Researcher: The binder, an antibody Fv, covers the face of thioredoxin around its active-site cysteines, a patch of loops and the start of a helix.

The target is MAKPQVVNDQSFEQDVLKSDTPVLVDFWATWCGPCRMVGPVLEEIASEQGEKIKIAKLDVDANPVTAGRFGVRAIPTMILFKNGREAQRLVGYMPKERLLQQLQPHLGQAA

The starting design is VH: QVQLQQSGPGLVKPSGTLSLTCAVSGASSSSLYYYSWVRQSPGRGLEWIGGIVYGGTAIYSPSLKSRVTMSVDQPKNQFSLHLTSVTAADTAVYYCARYPGKSAYWGQGTLVTVSS VL: DIQLTQSPSSLSVSVGDRVTITCRASQASGKYLAWYQQKPGKAPKLLLYAADKLASGVPSRFSGSGSGTDFTLTISSLQPEDFATYYCQHSKYYEFFGGGTKVEIK

Predicted complex (target, then binder):
């Protein structure tokens, strides 16, 4: 599937932390202005890089437990999870090319 | 406290360019914030013009996209609006804003009149 | 494009009345819906975001509901300072405003 996966407090462990593939999780909310610009970028990455990285989205208003667990204090925040651990944290909007550059060291590494 | 202070000329000649600047104080610009321009006229009410995120691209209203640009001046903590080829229909009160969110901030408004 | 239709366009009401304003979107808005209050000569003031969440400093007599296409703003007991014009706004990728509802003294 090429689209970002919706995750929640109940599914996070299985779908993100136990994933064999690195998972970039977008922490967002409907009221977040910059989050509207991140969505299209993540859809493109999911379509192009789906074998190397999974893209997930978590609404922080609906899922405060997970947002609190990982100390998400600002949105958008994207956290890359590898092997059940936080590998990288990216705060705020950035263009696709810059985002891919930040993710590059982690691409192609499957669990 | 975040404050948005607008500046720019209130009178613009037809076919000219409307240029407005919004200065932000009490917070720095960052890619965590979305800034926009909205205008209001008796005939059309509130109308969103476009929005911009620091470090990102602008999004423009489809109806104005061909005539509008927005930019950010990070050192000055300012963002600007340019609307070209103006007519009397562009006469309105123009607002800058930081929103949507749990707290919204608006500039004071600038009446811009397009008249010869 | 999403068109937002507010109804009624105006209300004549008394202090203490329960006021209900509706906003209908031409396409599903989800929870990307906000409500604003505007008094003459002033910038709009955010009342509600995400359809039903109160903005900072907004009294609890204001409430919102809806998801999808039909949304309401309710003022449970109108106060003198609540005479104003109210706008709904859809804000996902593009932003669109409703035409406004003027709430004025009877």
């Amino acid at each position: 599937m090429a689209k970002p996966q919706v995750v929640n407090d109940q599914s996070f462990e299985q779908d993100v932390l136990k994933s064999d593939t690195p998972v970039l999780v977008d922490f967002w909310a409907t009221w977040c202005g910059p989050c509207r610009m991140v969505g299209p970028v993540l859809e493109e990455i999911a379509s192009e890089q789906g074998e190397k990285i999974k893209i997930a989205k978590l609404d922080v208003d609906a899922n405060p437990v997970t947002a609190g667990r990982f100390g998400v204090r600002a949105i958008p925040t994207m956290i890359l999870f590898k092997n059940g651990r936080e590998a990288q944290r990216l705060v705020g909007y950035m263009p696709k090319e810059r985002l891919l550059q930040q993710l590059q060291p982690h691409l192609g590494q499957a669990a | 406290q975040v404050q948005l202070q607008q500046s720019g000329p209130g009178l613009v000649k037809p076919s000219g360019t409307l240029s407005l600047t919004c200065a932000v104080s009490g917070a720095s610009s960052s890619s965590l914030y979305y800034y926009s321009w909205v205008r209001q006229s008796p005939g059309r009410g509130l109308e969103w013009i476009g929005g911009i995120v620091y470090g990102g691209t602008a999004i423009y209203s489809p109806s104005l996209k061909s005539r509008v640009t927005m930019s950010v001046d990070q050192p000055k903590n300012q963002f600007s609006l340019h609307l070209t080829s103006v007519t009397a229909a562009d006469t309105a009160v123009y607002y800058c804003a930081r929103y949507p969110g749990k707290s919204a901030y608006w500039g004071q408004g600038t009446l811009v009149t397009v008249s010869s | 494009d999403i068109q937002l239709t507010q109804s009624p366009s105006s209300l004549s009401v008394s202090v203490g009345d329960r006021v209900t304003i509706t906003c209908r979107a031409s396409q599903a808005s989800g929870k990307y819906l906000a409500w604003y209050q505007q008094k003459p000569g002033k910038a709009p003031k955010l009342l509600l975001y995400a359809a039903d969440k109160l903005a900072s400093g907004v009294p609890s007599r204001f409430s919102g509901s809806g998801s999808g296409t039909d949304f309401t703003l309710t003022i449970s007991s109108l106060q003198p300072e609540d005479f104003a014009t109210y706008y709904c706004q859809h804000s996902k990728y593009y932003e669109f405003f409703g035409g406004g509802t003027k709430v004025e003294i009877k």

Modeller: Numbering runs sequentially along each chain. Binder residues are marked heavy or light, and the rest are the target's. All structures and binding effects here are computed and would need experiments to confirm them.

Researcher: What does heavy L32->V/heavy T57->M do?

Modeller: Heavy L32, in CDR-H1, rests on A74, V91 and G92, while heavy T57, in CDR-H2, grazes M37 and Y93. The mutant scores far below the start, with no reliable pose. Valine may be too short for that hydrophobic patch.

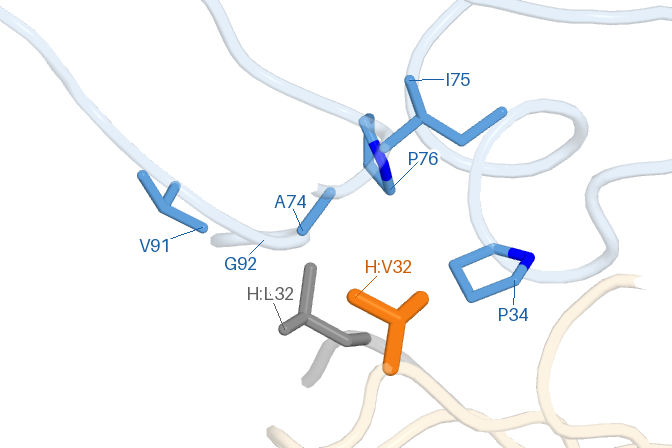
Heavy L32->V is overlaid near A74, V91 and G92, with old side chains gray, new ones orange and target residues blue. These views use one predicted model apiece and draw its polar contacts as dashes; the description keeps to bonds found in a majority of the models.

Researcher: And heavy G55->K/heavy I59->F/light Y32->F?

Modeller: In CDR-H2, heavy G55 brushes P95 and heavy I59 lies against R36 and M37. Light Y32, in CDR-L1, meets T30. Predicted affinity decreases sharply. No dependable pose emerges to explain why.

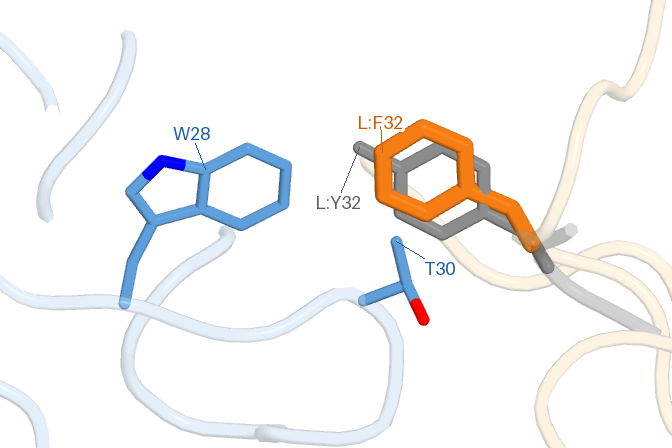
Light Y32->F is shown with W28 and T30.

Researcher: What about heavy S31->N/heavy G55->L/light S91->L?

Modeller: Heavy S31 sits on G92 and Y93, with a backbone hydrogen bond to Y93. Heavy G55 skims P95, and light S91, in CDR-L3, hydrogen-bonds to R36. This mutant scores above the start and becomes the incumbent.

Heavy N31 keeps those contacts and adds a hydrogen bond to the Y93 backbone. Heavy L55 brushes Y93 through P95 and R98. Light L91 gives up the hydrogen bond and only grazes T30 and R36, while light Y93 gains P40. The added bond and nonpolar coverage may both contribute.

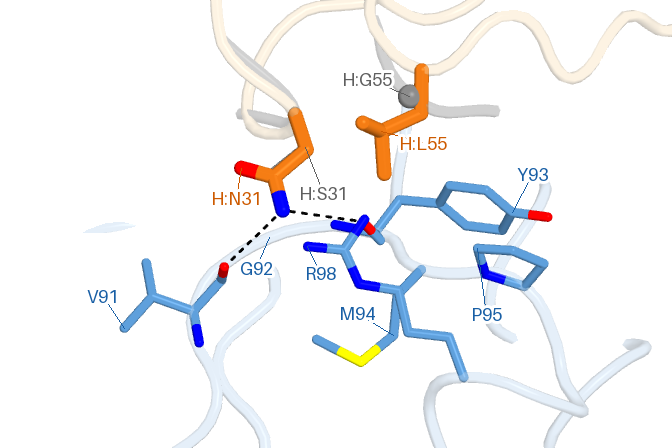
Heavy S31->N and heavy G55->L appear beside G92, Y93, P95 and R98.

Researcher: From there, heavy I59->T/light L91->I?

Modeller: Heavy I59 now rests on M37, and light L91 lightly touches T30 and R36. The pair is predicted to impair binding, so the incumbent stays. Light I91 gains packing against R36, but heavy T59 hardly reaches M37. A smaller, more polar side chain probably covers methionine less well.

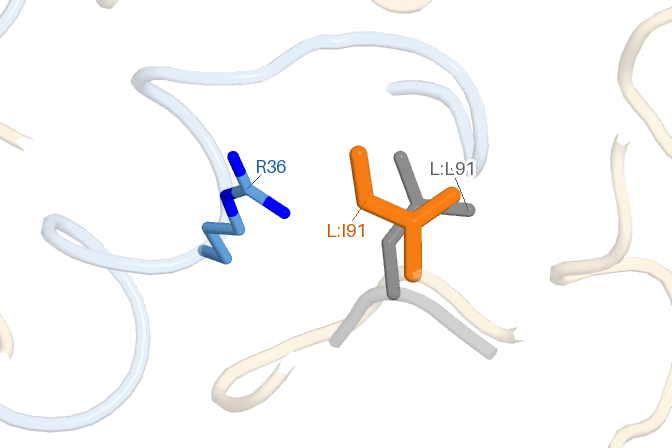
Light L91->I is drawn with R36.

Researcher: How does heavy T57->D/heavy P100->G fare?

Modeller: Heavy T57 contacts M37 and Y93, hydrogen-bonding to the latter. Heavy P100, in CDR-H3, grazes W31. Predicted affinity increases, making this the new incumbent.

The pose shifts. Heavy D57 lies against P34 and hydrogen-bonds to the Y93 backbone, and heavy G100 brushes W31 and D61. Heavy L32 gains V72 and R73, and heavy Y34 gains W31, while heavy N31 loses G92 and its bonds to Y93. Aspartate is a good acceptor for a backbone amide, and glycine may let the loop settle, but their effects cannot be separated.

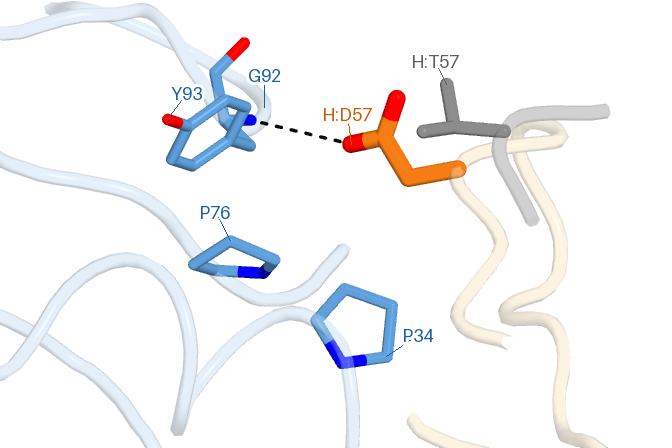
Heavy T57->D is shown near P34 and Y93, with the old binder laid onto the new pose.

Researcher: Take heavy Y34->F/heavy Y99->K.

Modeller: Heavy Y34, in CDR-H1, spans W31, C32, G33 and P34, and heavy Y99, in CDR-H3, leans on W31. The swaps are expected to hurt badly and are dropped. Heavy F34 keeps its contacts, but heavy K99 scarcely reaches W31, and light Y32 loses R36. Poorer coverage of the tryptophan is a plausible cause, though the missing hydroxyl on heavy F34 could matter too.

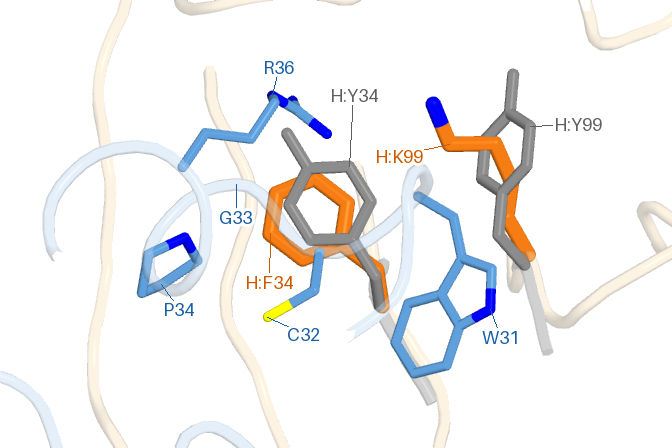
Heavy Y34->F and heavy Y99->K appear with W31 through P34 and R36.

Researcher: What happens with heavy V53->Y/light Y93->E?

Modeller: Heavy V53, in CDR-H2, touches P34. Light Y93 covers R36, M37 and P40, and its backbone hydrogen-bonds to R36. The mutant scores far below the incumbent and has no trustworthy pose. Tyrosine may crowd P34, and glutamate would replace a ring's broad surface with a charge.

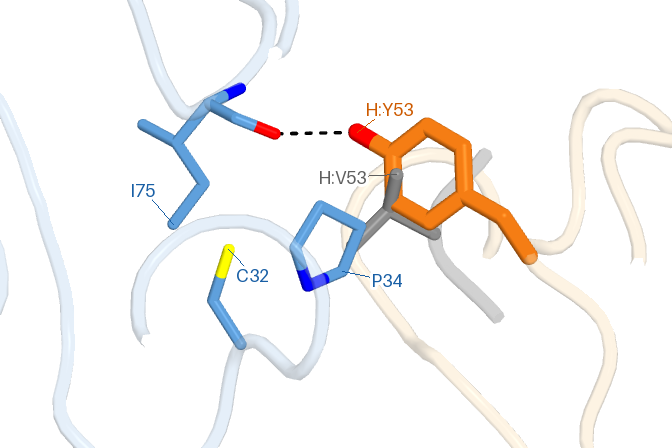
Heavy V53->Y is drawn with C32, P34 and I75.

Researcher: And heavy A58->T/heavy G101->R/light E95->Q?

Modeller: Heavy A58 grazes P34 and M37, heavy G101 makes a backbone hydrogen bond to D61, and light E95 forms a salt bridge with R36. Together the swaps are predicted to be very harmful, and the pose is uncertain. Neutral glutamine cannot keep the salt bridge, and arginine may not fit where glycine does.

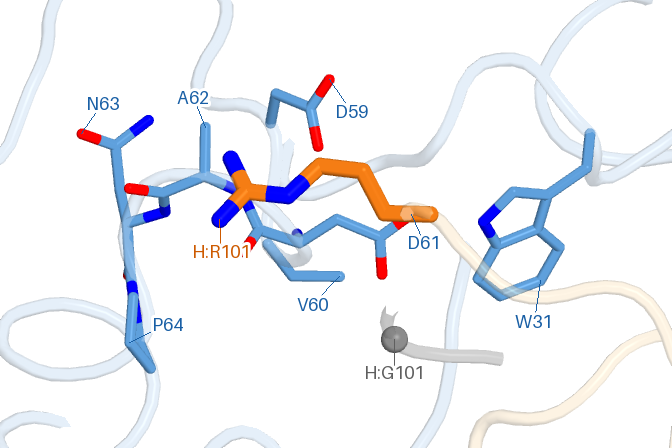
Heavy G101->R is overlaid on the earlier pose near W31 and D61.

Researcher: Consider heavy I59->Y/light Y32->L/light K92->Y.

Modeller: Heavy I59 meets G33 and M37, light Y32 lies on W28 and R36, and light K92 skims R36. Predicted affinity decreases greatly. Heavy Y59 adds P34, light L32 trades R36 for T30, and light Y92 brushes R36 and E43. Light Y93 loses its hold on R36 and M37, so a loosened grip on the helix probably outweighs the additions.

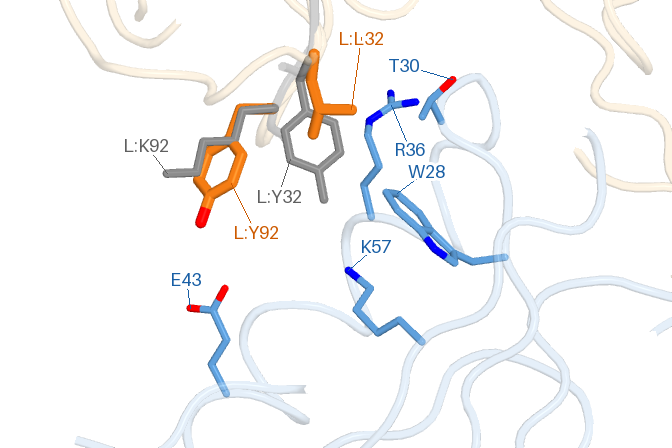
Light Y32->L and light K92->Y appear with W28, T30, R36 and E43.

Researcher: What of heavy L32->M/heavy Y99->W/heavy G100->T?

Modeller: Heavy L32 nestles against V60 and V72 through I75, heavy Y99 rests on W31, and heavy G100 grazes W31 and D61. This combination is predicted to impair binding severely. Heavy M32 slides toward P76 and V91, heavy W99 only brushes W31 and R36, and heavy T100 makes no steady contact. Heavy G101 loses its bond to D61, and light Y32 and light Y93 loosen from R36, suggesting that the disturbance spreads across both chains.

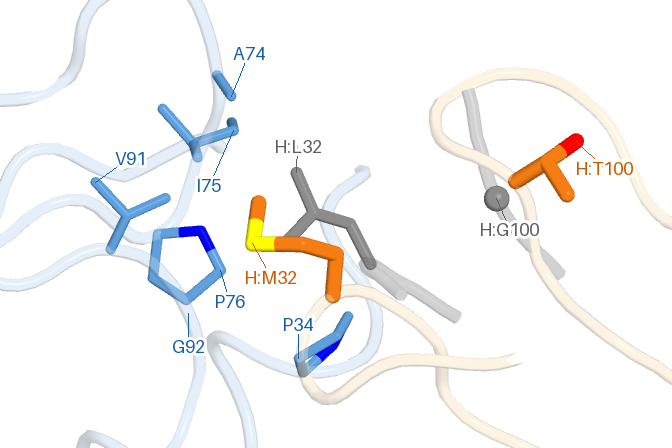
Heavy L32->M and heavy G100->T are shown with A74, I75, P76 and V91, the old binder laid onto the new pose.

Researcher: How about heavy A58->V/heavy I59->L/light L91->I?

Modeller: Heavy A58 skims P34 and M37, and heavy I59 contacts G33 and M37. Light L91 now lies against R36 and hydrogen-bonds to it through the backbone. The mutant scores well below the incumbent, without a credible pose. All the swaps are conservative, so shape may matter as much as hydrophobicity here.

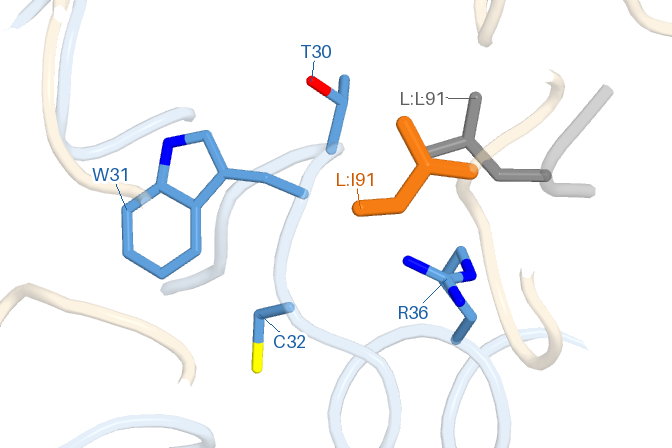
Light L91->I is overlaid on the earlier pose near T30 and R36.

Researcher: And heavy I59->W/heavy G100->H/light A50->N?

Modeller: Heavy I59 sits on G33 and M37, heavy G100 brushes W31 and D61, and light A50, in CDR-L2, grazes T30. These swaps are expected to hurt considerably, and no pose is convincing. Each adds bulk, so crowding is possible.

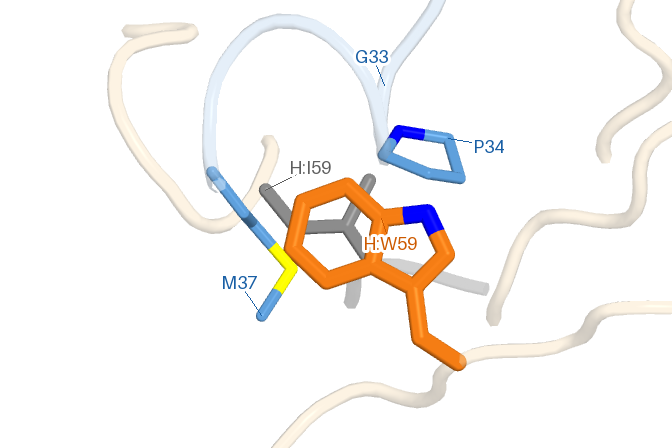
Heavy I59->W is drawn with G33, P34 and M37.

Researcher: What does heavy Y34->F/heavy V53->M give?

Modeller: Heavy Y34 covers W31 through P34, and heavy V53 also touches P34. Predicted affinity decreases steeply, with no settled pose. Both mutants containing heavy F34 fare poorly, hinting that the hydroxyl matters, but each carries another swap.

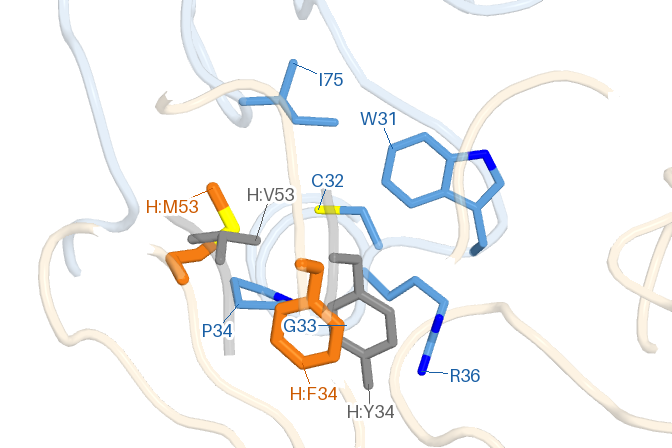
Heavy Y34->F and heavy V53->M are overlaid on the earlier pose near W31 and P34.

Researcher: Take heavy L32->M/light Y32->R/light E95->L.

Modeller: Heavy L32 contacts V60 and V72 through I75, light Y32 meets W28 and R36, and light E95 pairs with R36. The set is predicted to be strongly harmful and yields no reliable pose. Removing an acid and adding an arginine beside R36 probably makes the electrostatics unfavorable.

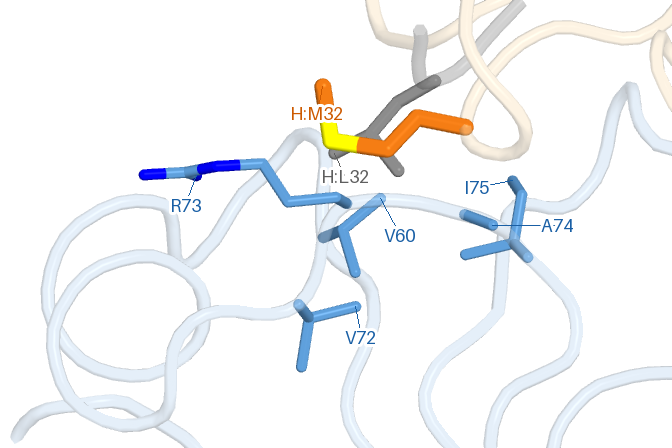
Heavy L32->M is overlaid on the earlier pose with V60 and V72 through I75.

Researcher: And heavy V53->I/light Y93->D?

Modeller: Heavy V53 leans on P34, and light Y93 spans R36, M37 and P40. The mutant scores far below the incumbent. Heavy I53 keeps P34, but light D93 merely grazes R36. Light K92 gains a backbone hydrogen bond to R36, while light L91 loses its packing there. As with glutamate, an acid seems a poor substitute for the ring, even beside an arginine.

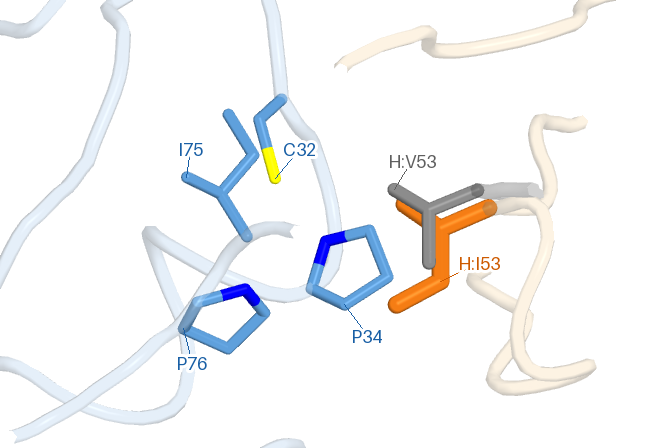
Heavy V53->I appears with C32, P34, I75 and P76.

Researcher: What about heavy L55->G/heavy D57->I/light K92->G?

Modeller: Heavy L55 now rests on A74, heavy D57 contacts P34 and the Y93 backbone, and light K92 skims R36. The swaps are predicted to impair binding greatly, leaving the pose unresolved. Glycine removes the leucine's packing surface, and an isoleucine side chain cannot accept a hydrogen bond, so either loss could contribute.

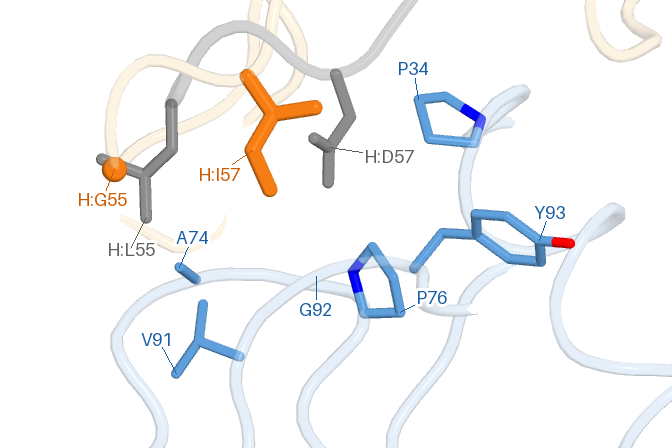
Heavy D57->I and heavy L55->G are shown with P34, A74 and Y93.

Researcher: And heavy N31->E/heavy G101->R/light K92->E?

Modeller: Heavy N31 now just brushes R73, heavy G101 bonds to D61, and light K92 grazes R36. Predicted affinity decreases markedly, with no dependable pose. Placing complementary charges near these residues appears insufficient, perhaps because arginine again disturbs CDR-H3.

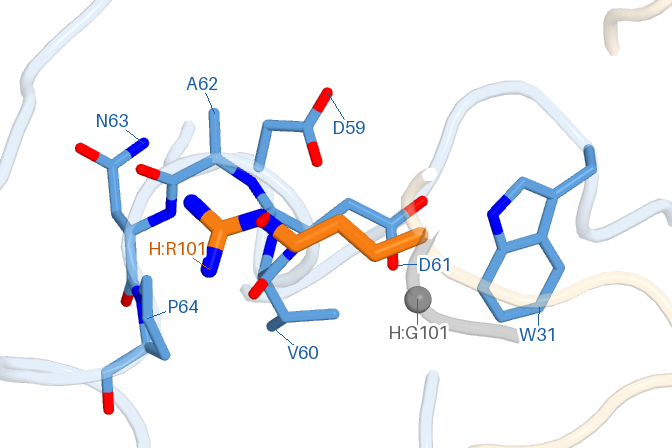
Heavy G101->R is overlaid on the earlier pose near D59, V60 and D61.

Researcher: Which design comes out best?

Modeller: The incumbent carrying heavy S31->N/heavy G55->L/heavy T57->D/heavy P100->G/light S91->L scores far above the start, with a moderately confident predicted interface.

Its sequences are VH: QVQLQQSGPGLVKPSGTLSLTCAVSGASSSNLYYYSWVRQSPGRGLEWIGGIVYLGDAIYSPSLKSRVTMSVDQPKNQFSLHLTSVTAADTAVYYCARYGGKSAYWGQGTLVTVSS VL: DIQLTQSPSSLSVSVGDRVTITCRASQASGKYLAWYQQKPGKAPKLLLYAADKLASGVPSRFSGSGSGTDFTLTISSLQPEDFATYYCQHLKYYEFFGGGTKVEIK

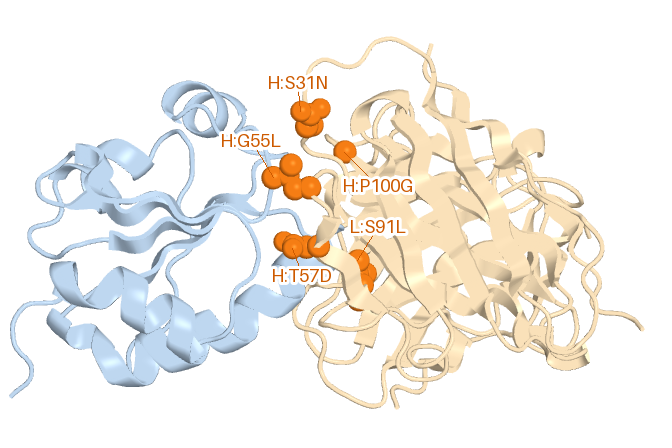
The whole complex shows the target in pale blue, the binder in pale orange and the changed side chains as orange spheres.

Researcher: So what does this target want?

Modeller: The predictions favor tyrosines at heavy 34 and heavy 99 around W31, and aliphatic side chains at heavy L32, V53, L55 and I59 against the V72 to I75 loop, P34 and M37. They favor an acceptor at heavy 57 for the Y93 backbone, and glycines at heavy 100 and 101 near D61. R36 is best surrounded by light Y32, L91, Y93 and the acidic E95, while light K53 pairs with D59.

They argue against extra bulk in CDR-H3 or beside P34, acids replacing light Y93, and neutralizing light E95. Because every mutant combines swaps, each of these preferences remains an inference.